Q: Which surface does this minibinder cover on its target, a bacterial TIR domain-containing protein?
Target sequence: MPVFISYRAKDREIALKIARKFREYSIEFYLDVIDEESINSTSNITEIITKNIKRCTHLIAIISPNTKGSWWVPFEIGEANIINRRICSFAYNTNGYSLTKSNMYLYKSFLPEYLHKWPILLNEKDVDNFILRYNQDNRNNVLLDSINGDSNRFGTLTKEGADDFHNKLKAML
Starting binder sequence: MSSRFDRRLVRSIARSAFRKMREYGLSVPEAFQIFIEEFLRSVSAEGIEPDDDDFDEVFEIFEEARREFLRRQ

This is the structural model for those sequences.
Amino acid sequence: MPVFISYRAKDREIALKIARKFREYSIEFYLDVIDEESINSTSNITEIITKNIKRCTHLIAIISPNTKGSWWVPFEIGEANIINRRICSFAYNTNGYSLTKSNMYLYKSFLPEYLHKWPILLNEKDVDNFILRYNQDNRNNVLLDSINGDSNRFGTLTKEGADDFHNKLKAML
Amino acid sequence: MSSRFDRRLVRSIARSAFRKMREYGLSVPEAFQIFIEEFLRSVSAEGIEPDDDDFDEVFEIFEEARREFLRRQ
């Protein structure tokens, strides 16, 4: 079950930190840089993102002040939602003022309210809870959805499976 | 500092995307997907290849339309 860690280049250090934890837990992951520097094709950027998102079962979108003003990470979230991938955000502030459950709604400029539709991870404990829920996700339903596909490409997953993952993860946060 | 595309058309596409979002109960990222695909189709028909500055301008138009939509709620 591949996890995409999607980030803008300036958030690479946080992406690598999450990736190191996934490596320790033997979680299959891909670093997915969503930035002009990485994609570098203006006319087919949406096709590249749309093709790549089919390769994951789970998406962690890194959200920070560095994501403000760009719609490519939100575009990928929208694509993942349409095909019932499991979605969450890892949100952090770049200025040393930590985001918490009690204050995160104050940072609407980079963490807008529409992202609260999906689980929001704020710290390492929340990533540990993602890993617990990831391990409990129904592998048989995910494997059945991809039974005739490439191991790196998944067809449409069920909306009910995605909603179950999102609700159970939110309850653990 | 003239746009390489019709800004009034792009604003119209953005407003249409938010109307569809309301009609079909879509998320904001899904509204953006509708918007950006329609924009790319329109500039492709004109033989325009958008660059990073064009996308920055297009993103600002979408964000303005989003704020306008939220004010009318």

A: It covers a mostly helical patch. The target's W71, W72, F75 and Y114 form an aromatic surface, bordered by polar residues such as T46 and E79, and the binder rests its second and third helices there. All structures and outcomes here are computed, not measured. Each trial mutates the binder and is compared with the baseline, the best design so far.

Q: What does Q33N do in the first trial?

A: Predicted affinity falls sharply. Q33, in helix 2, lies against the target's F75 and hydrogen bonds to its E79. Asparagine keeps the amide but is one carbon shorter, which may leave it out of reach in this design. The variant has no reliable placement, so that is only an inference.

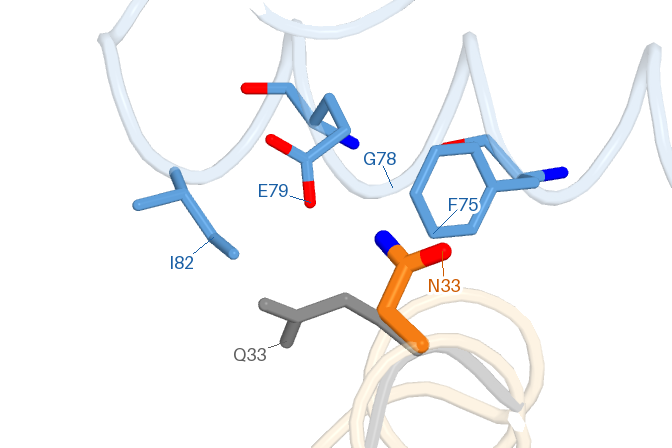
Q33N overlaid on the earlier pose near target F75 and E79, with the old side chain gray, the new one orange and target residues blue. Throughout, dashed lines are the polar contacts of just the one model drawn; the text goes by what most predictions agree on, which may be fewer bonds.

Q: What about F32Y with L40F?

A: The variant is expected to be a much weaker binder. In helix 2, F32 nestles against the target's W71 and F75, while L40 meets its T46. Both mutations add bulk and may crowd these sites, but the binding position becomes uncertain and neither can be singled out.

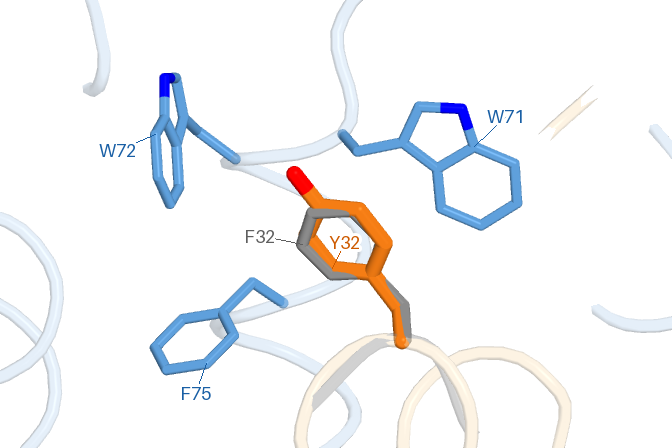
F32Y overlaid on the earlier pose, with target W71, W72 and F75.

Q: And F59E, in helix 3?

A: The modelled interface deteriorates badly, with no dependable docking. F59 sits against the target's S70, W71 and W72. Glutamate removes the ring and brings a charge that is probably costly to bury beside tryptophans.

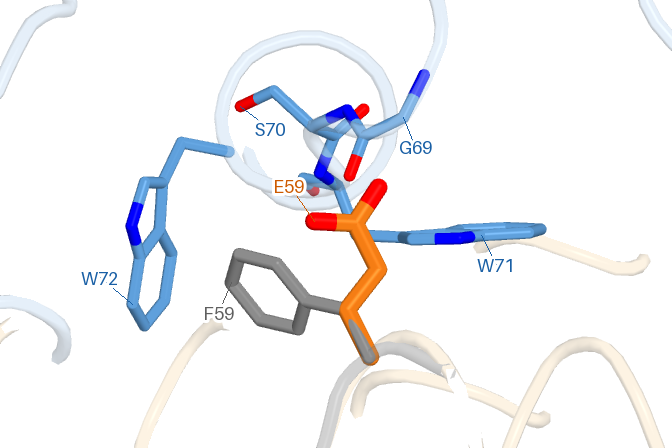
F59E overlaid on the earlier pose, with target S70, W71 and W72.

Q: How does E37R fare?

A: Predicted affinity rises, and this becomes the baseline. E37, in helix 2, hydrogen bonds to the target's T46. R37 instead hydrogen bonds to T50 and forms a salt bridge with E79. A long, positive side chain plausibly suits this acidic neighbor better than another negative charge.

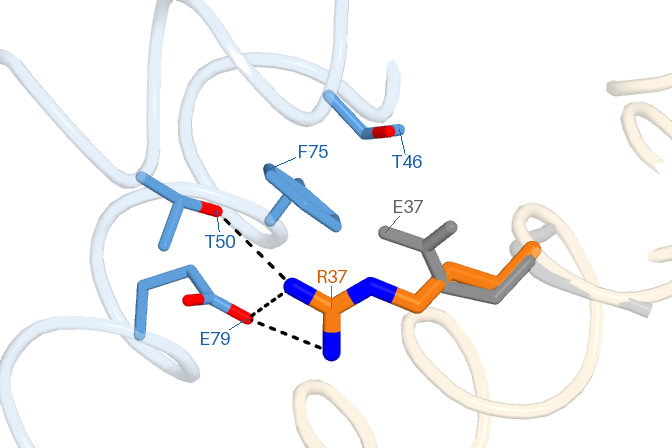
E37R with target T46, T50, F75 and E79.

Q: What happens with F59T?

A: Predicted affinity is far lower, and the binder's position is unclear. Threonine is uncharged but small, and probably cannot cover the target's W71 and W72 as the ring does. It also favors helices less.

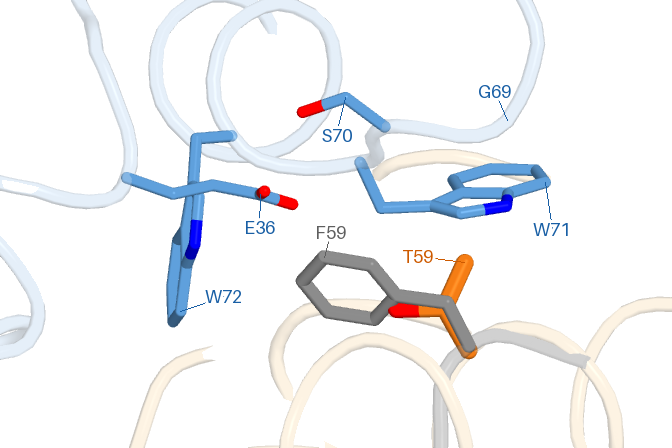
F59T overlaid on the earlier pose, with target S70, W71 and W72.

Q: And Q33L together with E63Y?

A: The modelled interface deteriorates greatly, leaving no trustworthy arrangement. In the baseline, Q33 hydrogen bonds to the target's E79, and E63, in helix 3, touches and hydrogen bonds to its W71. Leucine cannot make the first bond, and tyrosine may disturb the second. Either could be responsible.

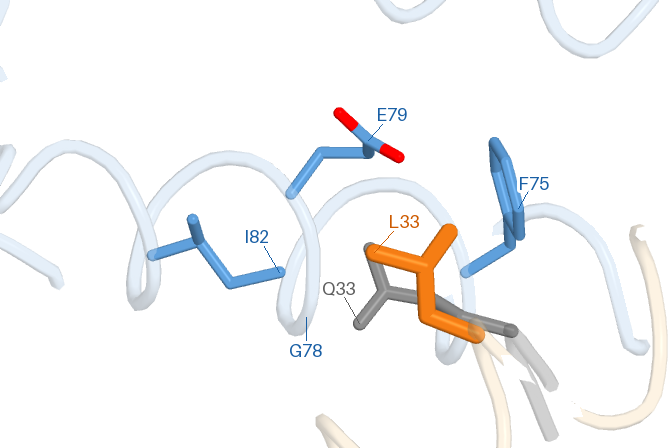
Q33L with target F75, G78, E79 and I82.

Q: What comes of F32L with E63R?

A: This is expected to be a far weaker binder, with no clear placement. Leucine removes the aromatic face that F32 presents to the target's W71 and F75. Arginine reverses the charge of E63 and cannot accept its hydrogen bond from W71. The two effects cannot be separated.

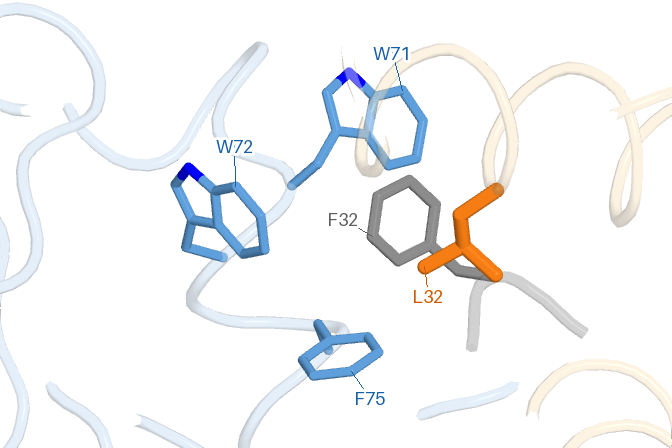
F32L with target W71, W72 and F75.

Q: What about S27F with P29H?

A: Predicted affinity falls steeply. The binder's loop residue S27 touches the target's K117 and W118, and P29, early in helix 2, fits against its I77, Y114 and W118. Larger side chains may not fit, and losing proline may alter the start of the helix, but the variant's placement is too uncertain to tell.

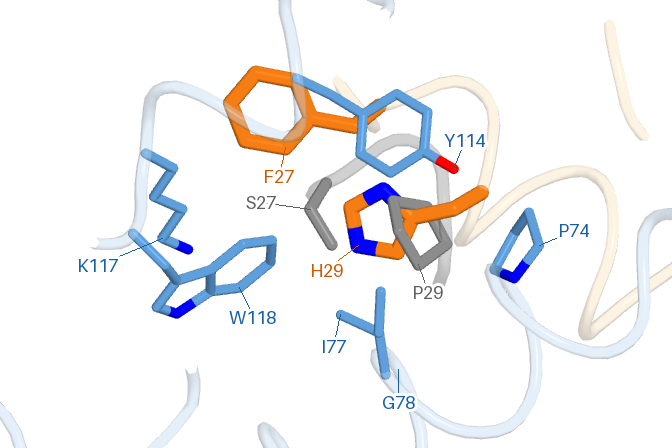
S27F and P29H with target I77, Y114, K117 and W118.

Q: How does F59L do?

A: Predicted affinity is much lower, and the docking is unreliable. Leucine is hydrophobic and suits helices, so those properties seem insufficient here. Taken with F59E and F59T, this suggests that the target's W71 and W72 need a broad, flat ring.

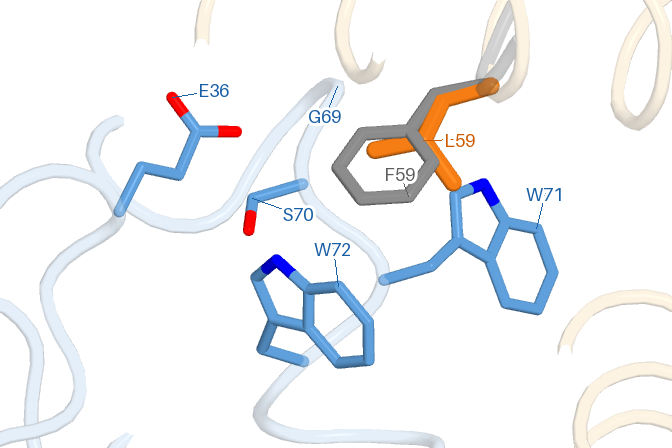
F59L overlaid on the earlier pose, with target S70, W71 and W72.

Q: And F32K?

A: The modelled interface deteriorates severely, and no convincing complex emerges. Lysine puts a flexible, charged chain between the target's W71 and F75. Although cations can interact favorably with aromatic rings, that apparently does not replace the fit of phenylalanine.

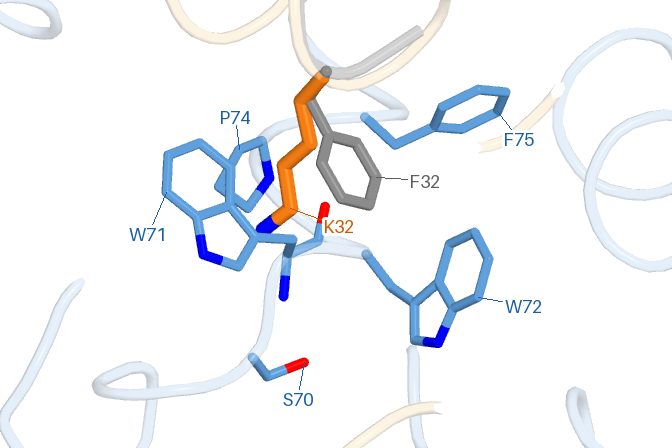
F32K overlaid on the earlier pose, with target W71, W72 and F75.

Q: What do F55Y and R66Y do together?

A: The variant is expected to be a stronger binder, so both helix 3 mutations join the baseline. Y55 keeps the contact F55 makes with the target's W72 and also reaches T42. Y66 stays against Y114 but gives up the contact R66 has with W71 and its salt bridge with E113. Wider coverage at 55 or ring-to-ring contact at 66 could explain the gain, but neither is tried alone.

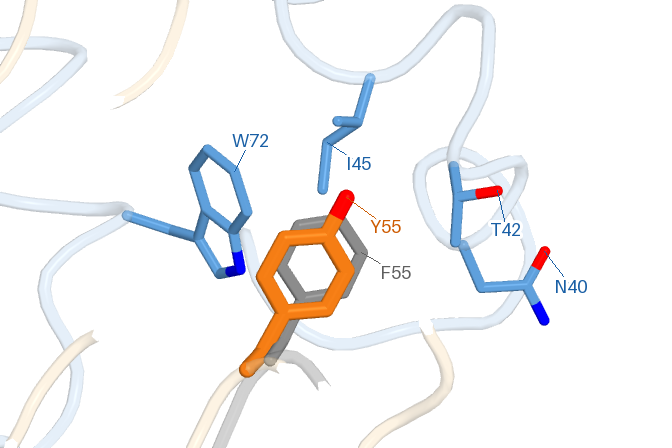
F55Y with target T42, I45 and W72.

Q: What does Q33N do on this baseline?

A: Predicted affinity is higher, and the mutation is kept. Like Q33, N33 touches the target's F75, G78 and E79 and hydrogen bonds to E79. It adds a hydrogen bond to the backbone of F75, while the binder's E30 gains contact with G78. The same mutation fares very poorly in the first trial, before E37R, F55Y and R66Y. Those may hold the helices where the shorter amide can reach its partners, though which of them matters is unknown.

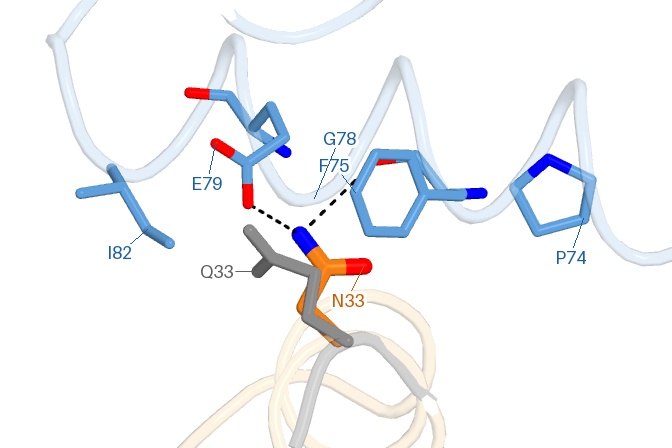
Q33N with target F75, G78 and E79.

Q: And Y55D?

A: Predicted affinity falls a long way, and the binder has no settled position. Y55 rests on the target's W72, as phenylalanine does in the starting design. Short, charged aspartate probably leaves that hydrophobic surface uncovered.

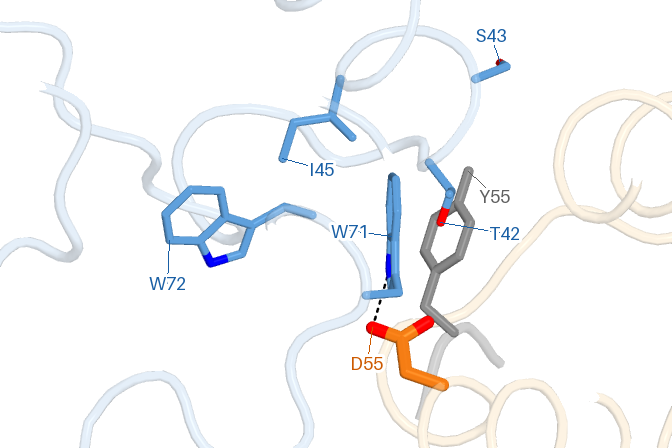
Y55D with target T42, I45 and W72.

Q: What about F32Y on its own?

A: The result is expected to be a much weaker binder, without a credible placement. Tyrosine adds only a hydroxyl, which suggests that the site by the target's W71 and F75 has no room or bonding partner for it. This mutation could account for the earlier loss with L40F, whose own effect remains unknown.

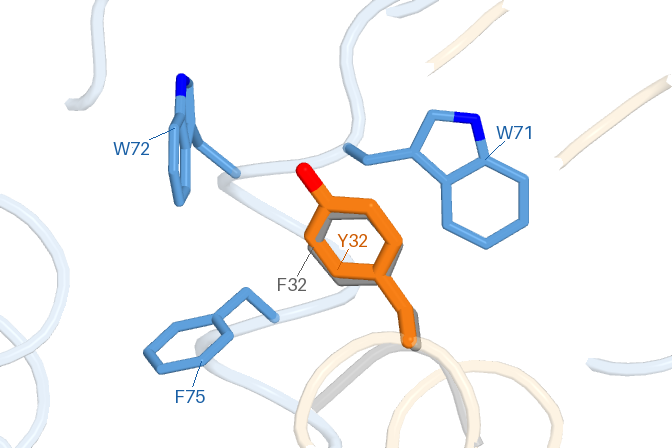
F32Y overlaid on the earlier pose, with target W71, W72 and F75.

Q: How does V28L with E49Q turn out?

A: The modelled interface deteriorates markedly. L28, in helix 2, still touches the target's W71 and Y114, but the binder's S27 loses K117 and W118, and its P29 loses W118. The loop residue E49 only grazes the target's S41, T42 and S43, and Q49 makes no lasting contact. The larger leucine may lift the neighboring residues away, though E49Q could also contribute.

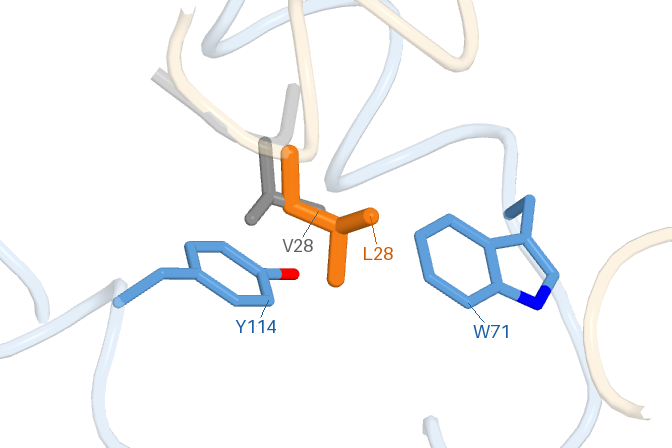
V28L with target W71 and Y114.

Q: What is the effect of D52Q?

A: Predicted affinity is essentially unchanged, and the baseline stays. D52, in helix 3, just brushes the target's E36 and E37, and Q52 brushes only E36. Removing a negative charge near glutamates could ease repulsion, but this position seems too peripheral for that to matter.

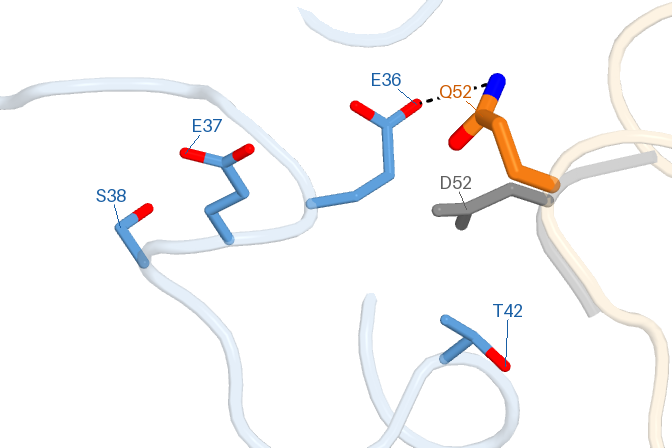
D52Q with target E36, E37, S38 and T42.

Q: Which design is best overall?

A: The one from trial 12, carrying Q33N, E37R, F55Y and R66Y. Its predicted affinity is far higher than that of the starting design, and its interface is modelled with confidence.
Final binder sequence: MSSRFDRRLVRSIARSAFRKMREYGLSVPEAFNIFIREFLRSVSAEGIEPDDDDYDEVFEIFEEAYREFLRRQ

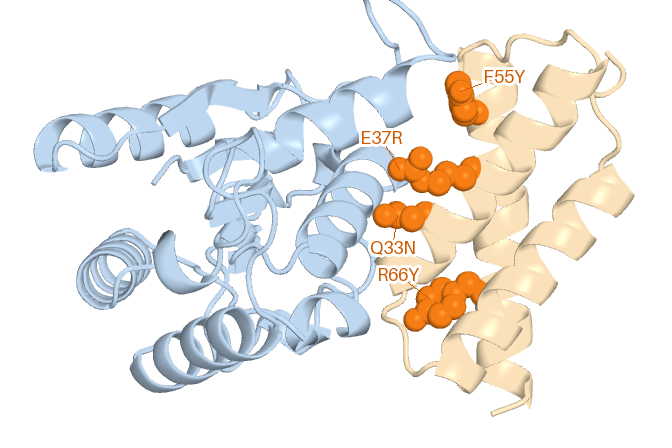
The final complex, with the target pale blue, the binder pale orange and side chains that differ from the start as orange spheres.

Q: What does this target want from a binder?

A: The predictions favor aromatic rings over the target's W71, W72 and F75. Phenylalanine does best at binder positions 32 and 59, with I36 and F62 covering more of that surface. Tyrosines at 55 and 66, facing the target's W72 and Y114, are favored as a pair.

Near the target's E79, the predictions favor a long positive side chain at binder position 37 and an amide at 33, with asparagine preferred only once the other retained mutations are present. They also support keeping the binder's compact S27, V28 and P29 by the target's Y114 and W118, and its E63 by W71, although these positions are changed only in double mutants.

The changes to avoid, by these predictions, are charge in place of the rings at 32, 55 or 59, smaller side chains at 59, even an added hydroxyl at 32, and probably extra bulk at 27 to 29.